Nanobody variants against a DUF309 domain-containing protein

The target was a DUF309 domain-containing protein from Gammaproteobacteria, or possibly one domain of it. Its site was mostly helical, with hydrophobic side chains lying among charged ones. All complexes described here were modeled and all binding outcomes predicted from them, with nothing measured.

Target sequence: MSLLLWDELAALWQSGDFRGVHDWVNERWSRTVQESPDGDADPFARFLQGLAFAALAFHFAEEQNGESAAIFVEDGLEVLSRLPPSYAGIEITPIVDALAELRERLPVTGLGLPIPPVVAGVRALRFSHGSM

Starting nanobody sequence: EVQLVESGGGLVQPGGSLTLSCAASGSTSSFYKMAWYRQAPGKKRELVAGIFNFGFASYMDSVKGRFTISRDNAKNSVYLQMNSLRAEDTAVYYCTARVIDPTTLSAFRYWGQGTLVTVSS

The predicted pose of the binder on its target:
């Protein structure tokens, strides 16, 4: 159902353009907040904010900015772990798992080692099996 | 210029209660997250509780059920209601507020100067 809605997101995410993912998501977050009577408490807006945090976590890991990556890993996990395993046609669990994996690697980079490539993050975007 | 000013610290007996307050001045923007950290003598600073601008709150395990964080976005203020206080809660409590740089998207945080909470009989 929502796969056509997410085509642009999928292209950005699977190419590893996580800054682009954040920008795409943030524009839609802003519209959702503006149009919702619940404002930034709207459940879809919270979901989008969780995706934006995940994108920023992966983006700053690729930039070798471990401080910002660690902050956004924690914020992404905090928001996304409250969602069901699938939400709005997207599988949430793979994204949560990729963030948790990145969190484990960040203490290693605090010993002067570079942050490994975010392969798990690039592969984490999965869509729910929906009706055709 | 952003300044965070804490208040509400003091001396209290075990089992007592305190409310900490923190007001941000010099900013017209909402902070996406505000939080309380604490540091006891000889210990590293630890996150006590945090709250997002959309109201979602989290707590360290040892304070769950005893402490409540809340915020007033219109006043850029955050509060920590501390109940059933224990000697191990003795620490300097620091307010923080986090922003995202709109150009680089990197995260950074403002810190208050701290308010002392002493739990002693």
């Amino acid at each position: 159902m929502s796969l056509l809605l997410w085509d642009e997101l999928a292209a950005l995410w699977q190419s590893g353009d996580f800054r682009g993912v954040h920008d795409w998501v943030n524009e839609r977050w802003s519209r959702t907040v503006q149009e919702s009577p619940d404002g930034d408490a709207d459940p879809f807006a919270r979901f989008l904010q969780g995706l934006a945090f995940a994108a920023l976590a992966f983006h700053f890991a690729e930039e070798q900015n471990g401080e910002s990556a660690a902050i956004f890993v924690e914020d992404g996990l905090e928001v996304l772990s409250r969602l069901p395993p699938s939400y709005a046609g997207i599988e949430i669990t793979p994204i949560v798992d990729a963030l948790a994996e990145l969190r484990e690697r960040l203490p290693v980079t605090g010993l002067g080692l570079p942050i490994p490539p975010v392969v798990a993050g690039v592969r984490a975007l999965r869509f729910s099996h929906g009706s055709m | 210029e952003v300044q965070l000013v804490e208040s509400g610290g003091g001396l209290v007996q075990p089992g007592g209660s305190l409310t900490l307050s923190c007001a941000a001045s010099g900013s017209t923007s909402s902070f996406y997250k505000m939080a309380w950290y604490r540091q006891a003598p000889g210990k590293k600073r630890e996150l006590v509780a945090g709250i997002f601008n959309f109201g979602f709150a989290s707590y360290m395990d040892s304070v769950k059920g005893r402490f409540t964080i809340s915020r007033d976005n219109a006043k850029n203020s955050v509060y920590l209601q501390m109940n059933s206080l224990r000697a191990e809660d003795t620490a300097v409590y620091y307010c923080t507020a986090r922003v995202i740089d709109p150009t680089t998207l990197s995260a950074f945080r403002y810190w208050g100067q701290g308010t002392l909470v002493t739990v002693s009989s």

Numbering ran sequentially along each chain, without an antibody scheme. In the starting complex, the binder's CDR1 and CDR2 loops lay against target Phe53, Asp75, Glu78 and their surroundings, while CDR3 covered target Leu56, Phe60, Ile71 and Phe72. Each candidate was made from the running best, initially the starting nanobody.

The first candidate combined F56L and L105F. Binder Phe56 in CDR2 had rested on target Glu78 and Arg82, and binder Leu105 in CDR3 on target Arg19, His22, Leu56 and Phe60. The pair was predicted to be about indistinguishable from the running best and was set aside. The new leucine met target Arg46 and Arg82, while the phenylalanine kept its predecessor's partners. The mutations could have been individually neutral or could have cancelled out.

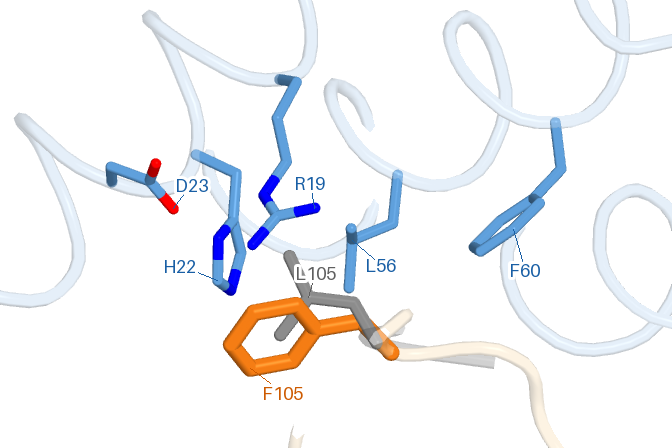
L105F, with the old side chain in gray, the new one in orange, and target Arg19, His22, Leu56 and Phe60 in blue. Only one of the repeated predictions is pictured each time, with dashes for its possible hydrogen bonds; the discussion ignores those that don't recur across predictions.

The next candidate paired F54L with R109Y. Binder Phe54 in CDR2 had contacted target Asp40, Arg46 and Gln49, while binder Arg109 in CDR3 grazed target Ile71. Predicted binding was essentially untouched, and neither mutation was kept. Leu54 retained those partners and added target Trp29 and Ala45, whereas Tyr109 found no lasting contact. New hydrogen bonds from CDR2 to target Arg46 and Gln49 may have balanced CDR3 contacts lost at target Phe60 and Ser68.

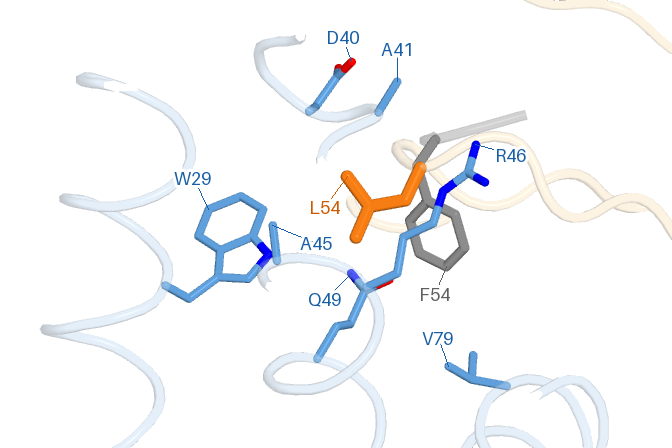
F54L among target Trp29, Asp40, Ala45, Arg46 and Gln49.

L105I replaced the binder leucine lying against target Arg19, His22, Leu56 and Phe60 with its isomer. Next to the running best, this variant was predicted to bind far worse, and it was dropped. It could not be placed reliably on the target, so no contacts explained the result. Isoleucine branches closer to the backbone, which may have spoiled the fit.

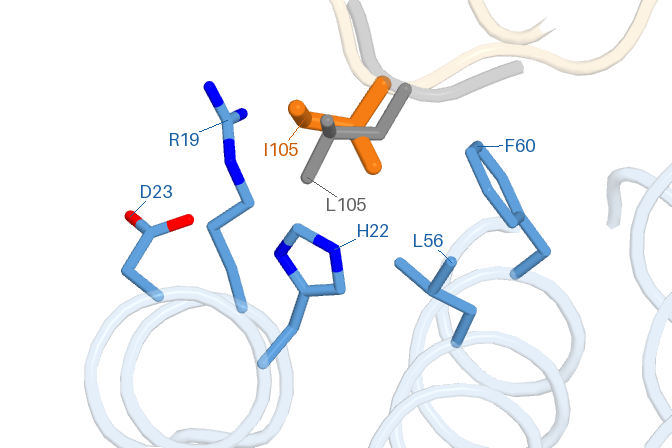
L105I beside target Arg19, His22, Leu56 and Phe60.

F56L alone removed the binder ring resting on target Glu78 and Arg82. Predicted binding rose, and this candidate became the running best. The leucine settled against target Val79 and Arg82, suggesting that an aliphatic chain beside valine suited the spot better than a ring beside glutamate. By inference, L105F had offset this benefit in the first candidate.

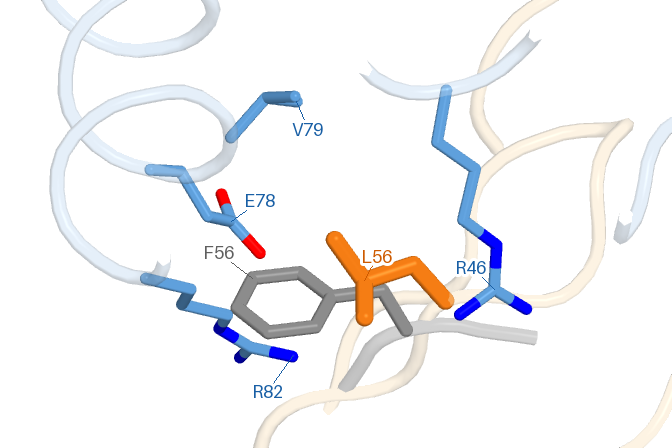
F56L near target Arg46, Glu78, Val79 and Arg82.

S106E changed a CDR3 serine that touched target Phe60. The computed effect was favorable, and the mutation was carried forward with F56L. Glu106 stayed against Phe60 and added a hydrogen bond to target Asn65. The longer side chain probably let its methylene groups lie on the ring while its carboxylate reached the asparagine amide.

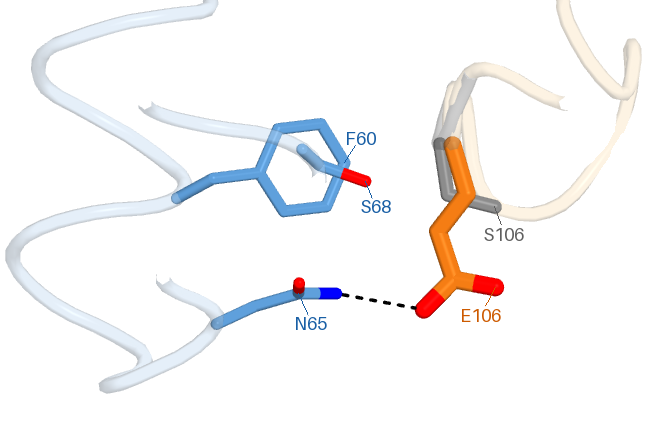
S106E with target Phe60, Asn65 and Ser68.

S30G and R109Q came together. Binder Ser30 in CDR1 had no persistent partner, and binder Arg109 only brushed target Ile71. The pair produced tighter predicted binding, and both joined the running best. Neither new residue held a steady contact, so the interface did not explain the gain. Altered loop flexibility or charge might have contributed, but neither mutation could be credited alone.

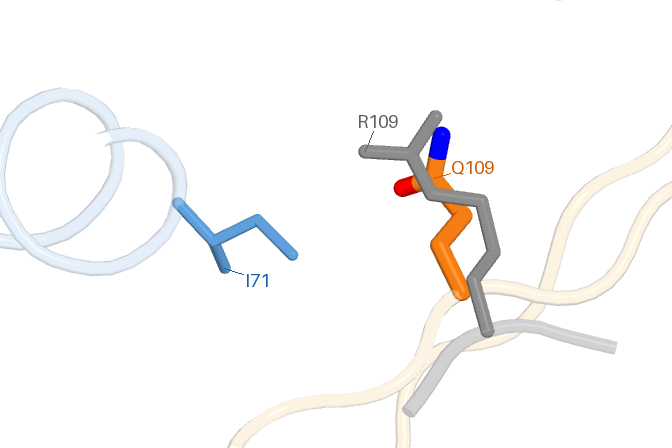
R109Q near target Ile71.

L56P put proline in place of the binder leucine contacting target Val79 and Arg82. It was flagged as probably looser than the running best in the prediction, so leucine stayed. Pro56 only skimmed target Arg46 and Arg82. Binder Phe54 lost a backbone hydrogen bond to target Arg46, and binder Ser58 lost its packing against target Glu78, suggesting that proline's constrained backbone had disturbed CDR2.

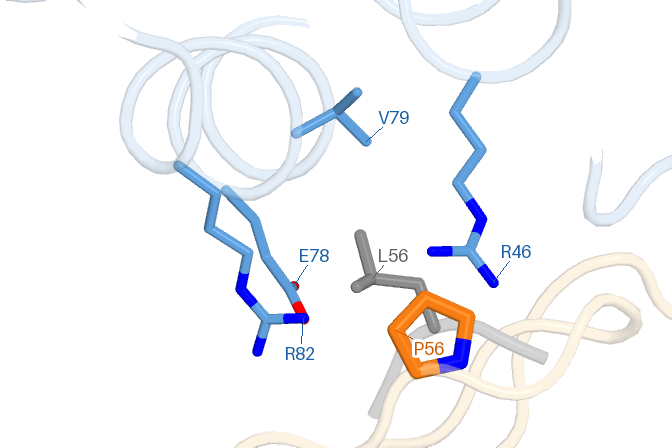
L56P near target Arg46, Glu78, Val79 and Arg82.

E106L exchanged the binder glutamate that touched target Phe60 and hydrogen-bonded to target Asn65. Binding was expected to be compromised, and glutamate was retained. Leucine still met Phe60 but could not make the hydrogen bond, and binder Ala107 lost its backbone bond to target Ser68. Together with S106E, this suggested that the polar tip mattered more than extra hydrophobic surface.

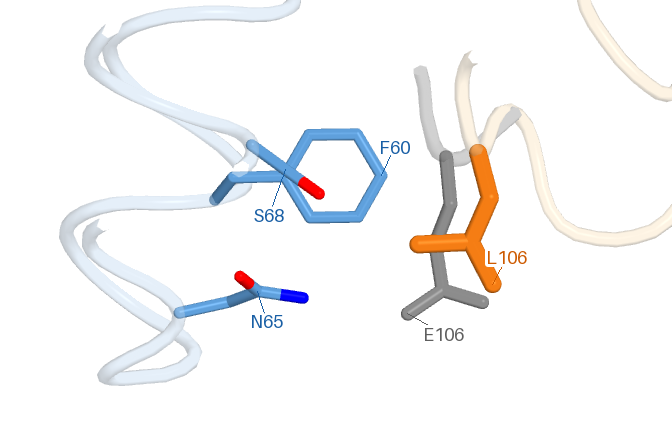
E106L with target Phe60, Asn65 and Ser68.

G50K added a side chain where a CDR2 glycine had scarcely reached target Glu78. The variant was modeled to bind worse than the running best and was discarded. Lys50 formed a salt bridge with Glu78, but binder Lys33 lost its own. Despite new hydrogen bonds to target Asp40 and Gln49, binder Leu56 left target Val79 and binder Ala57 lost its backbone bond to target Arg82. The added lysine apparently competed for an acid that was already paired.

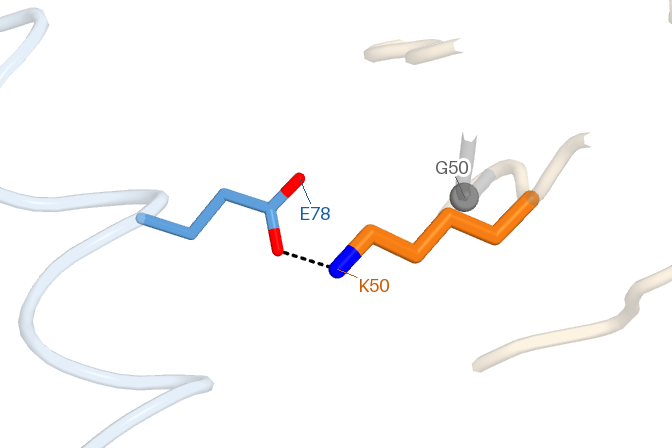
G50K beside target Glu78.

L105N and F108Y both altered CDR3, where Leu105 lay against target Arg19, His22, Leu56 and Phe60 and binder Phe108 had no regular partner. Predicted binding dropped, and the pair was not kept. Asn105 held only target Leu56 and Phe60, while Tyr108 remained unengaged. A polar amide on a hydrophobic patch was the likelier cause, although the mutations were not separated.

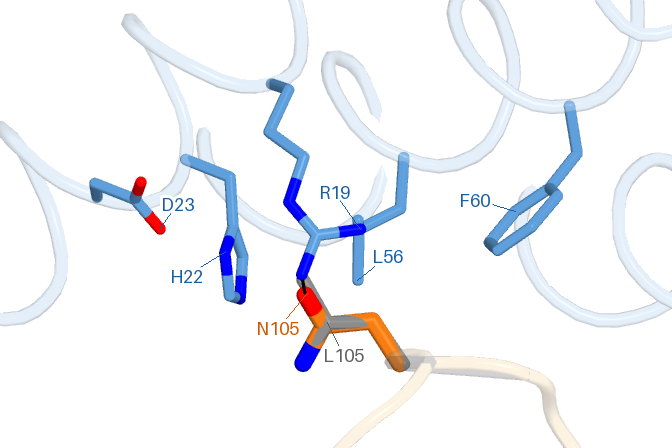
L105N beside target Arg19, His22, Leu56 and Phe60.

P102K replaced a CDR3 proline that made no sustained contact with the target. It had no clear effect on predicted binding, and the running best stood. Lysine found no partner either, which probably explained why such a different side chain was tolerated.

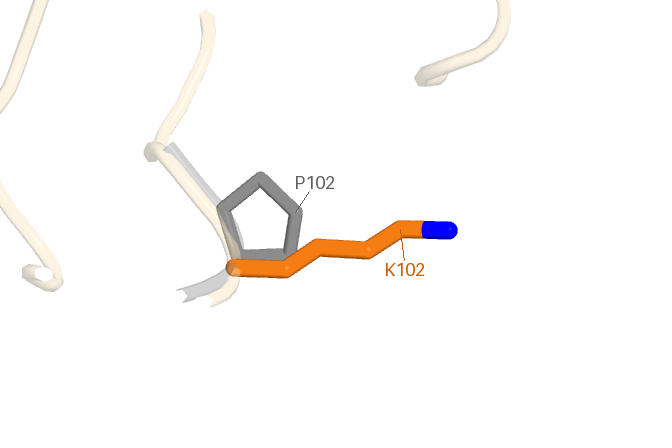
P102K, with no target residue close enough to be drawn.

A107Y enlarged a CDR3 alanine that sat against target Ile71 and Phe72 and bonded through its backbone to target Ser68. The result was weaker predicted binding, so alanine remained. Tyr107 hydrogen-bonded to target Glu67 and touched Ser68 and Ile71, but gave up Phe72 and the backbone bond. The ring was probably too large to let the loop sit closely.

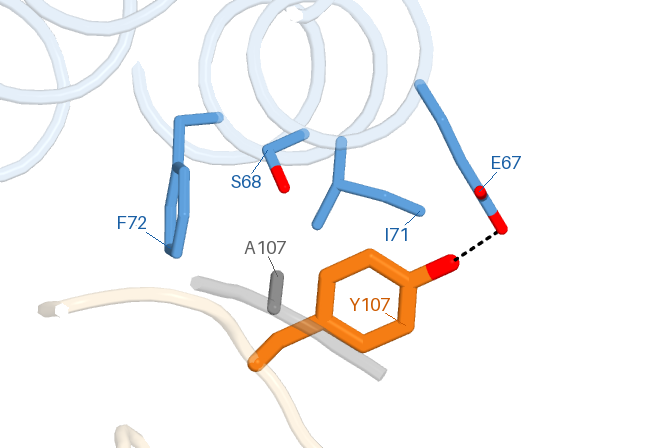
A107Y among target Glu67, Ser68, Ile71 and Phe72.

L105G removed the binder side chain that spanned target Arg19, His22, Leu56 and Phe60. The candidate was predicted to be looser than the running best and was set aside. Glycine made only glancing contact with target Leu56, Phe60 and Phe72, presumably leaving bare the surface that leucine had buried.

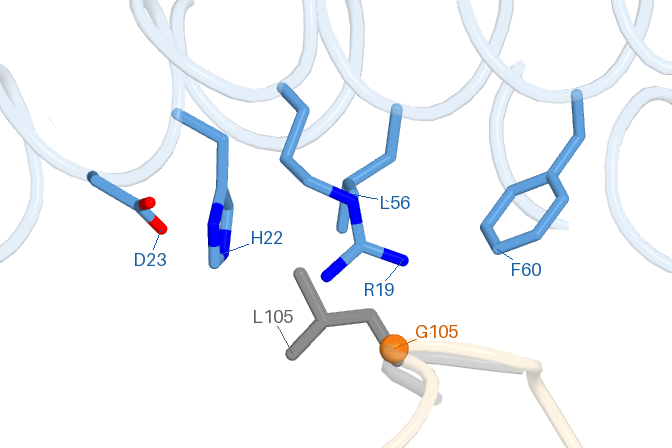
L105G beside target Arg19, His22, Leu56 and Phe60.

A107R introduced a long, charged chain where the binder's alanine met target Ser68, Ile71 and Phe72. Binding was predicted to be severely compromised, and the mutation was dropped. Arg107 still touched Ile71 and Phe72, but the backbone bond to Ser68 disappeared and binder Arg98 lost its contact with Ile71. Crowding, perhaps with repulsion between the arginines, seemed to outweigh new CDR2 contacts.

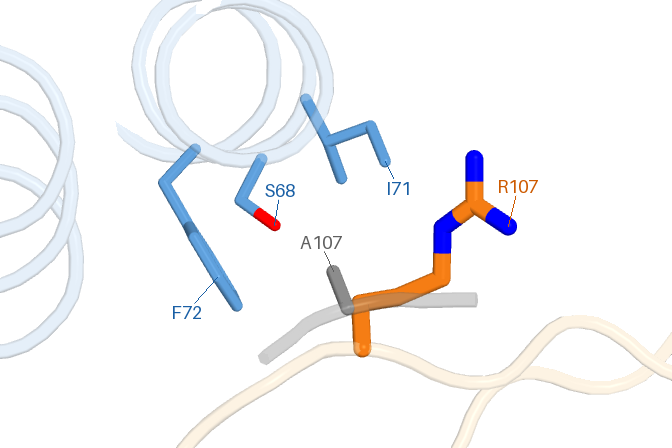
A107R with target Ser68, Ile71 and Phe72.

F52N changed the CDR2 ring nestled among target Phe53, Asp75, Glu78 and Val79. Compared with the running best, the variant was computed to bind far worse and was not retained. Asn52 kept no stable contact, and binder Thr103 in CDR3 lost its backbone hydrogen bond to target Arg19. The ring probably served as an anchor that a small amide could not replace.

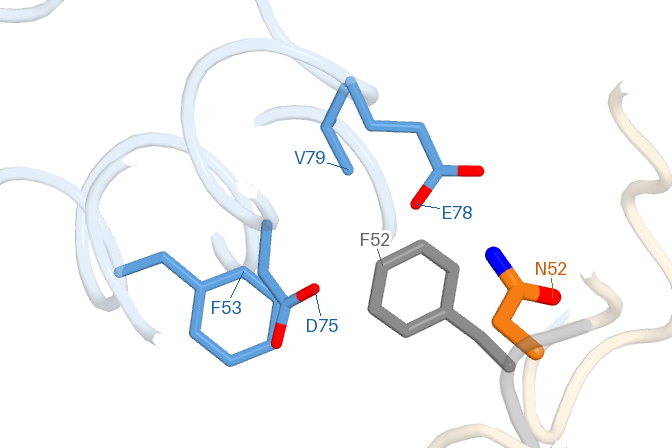
F52N among target Phe53, Asp75, Glu78 and Val79.

Y32K was combined with S58P. Binder Tyr32 in CDR1 had lain against target Phe53 and hydrogen-bonded to target Asp75, and binder Ser58 in CDR2 had hydrogen-bonded to target Glu78. Predicted binding fell sharply, and neither was kept. Lys32 had no lasting partner despite the nearby acid, and Pro58 touched Glu78 without bonding. Backbone bonds to target Arg46, Ser68 and Arg82 also vanished. Either the missing ring or the stiffened backbone could have been responsible.

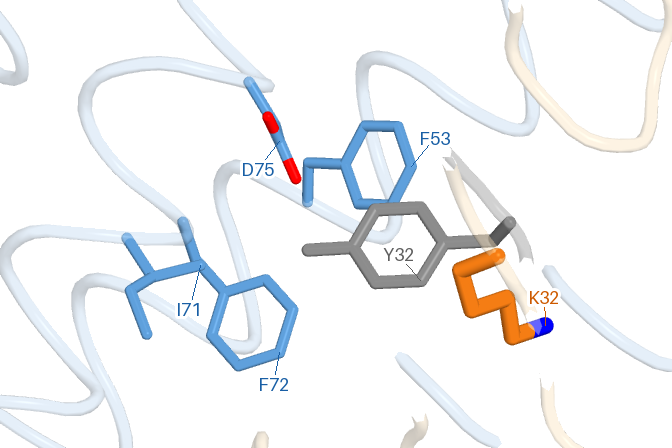
Y32K near target Phe53, Ile71, Phe72 and Asp75.

T104I accompanied A107M in CDR3. Binder Thr104 had lightly touched target Arg19 and Phe60, while binder Ala107 engaged target Ser68, Ile71 and Phe72. The prediction was strongly unfavorable, and the pair was discarded. Ile104 merely grazed Arg19, and Met107 kept Ile71 and Phe72 but lost the Ser68 bond. Binder Leu105 and Glu106 both came away from target Phe60. Bulk at position 107 plausibly displaced the loop, though T104I may have contributed.

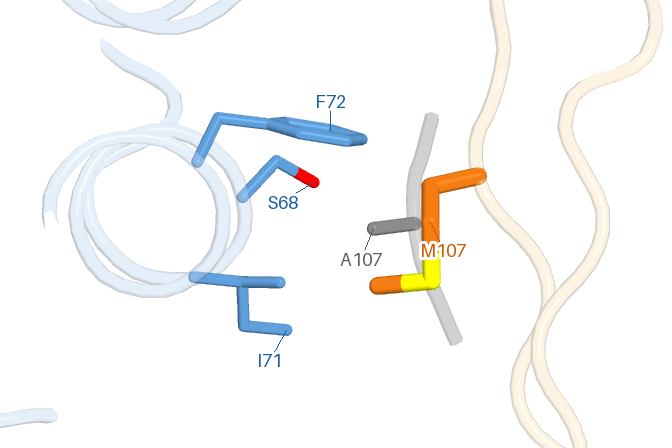
A107M with target Ser68, Ile71 and Phe72.

The best design overall carried S30G, F56L, S106E and R109Q. It was predicted to bind far better than the start, with a confidently modeled interface.

Final nanobody sequence: EVQLVESGGGLVQPGGSLTLSCAASGSTSGFYKMAWYRQAPGKKRELVAGIFNFGLASYMDSVKGRFTISRDNAKNSVYLQMNSLRAEDTAVYYCTARVIDPTTLEAFQYWGQGTLVTVSS

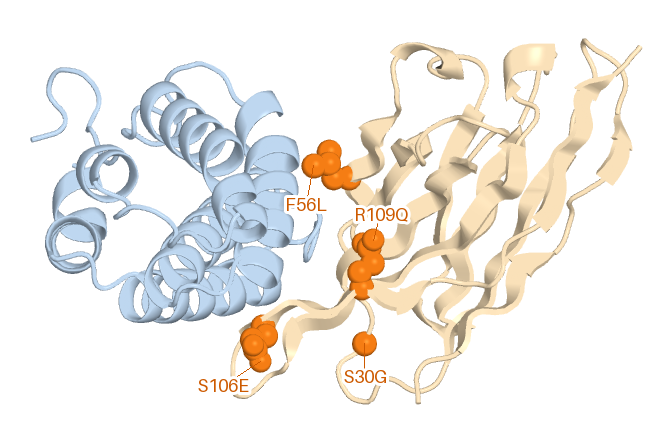
The final complex, with the target in pale blue, the binder in pale orange and the side chains that differ from the start as orange spheres.

The predictions favored aromatic residues at binder positions 32 and 52 against target Phe53, with binder Lys33 and Arg98 pairing with target Asp75, and binder Lys33 and Ser58 engaging target Glu78. In CDR2, they accepted phenylalanine and possibly leucine at 54, and preferred leucine at 56 against target Val79 and Arg82. In CDR3, where Ile100 lay on target Phe72, they favored leucine specifically at 105 over target Leu56 and Phe60, glutamate at 106 to reach target Asn65, and a small alanine at 107 with its backbone bonded to target Ser68. The binder changes to avoid were bulk at 107, a smaller or differently branched side chain at 105, proline at 56, a competing lysine at 50, and loss of the ring at 52 or, less certainly, at 32.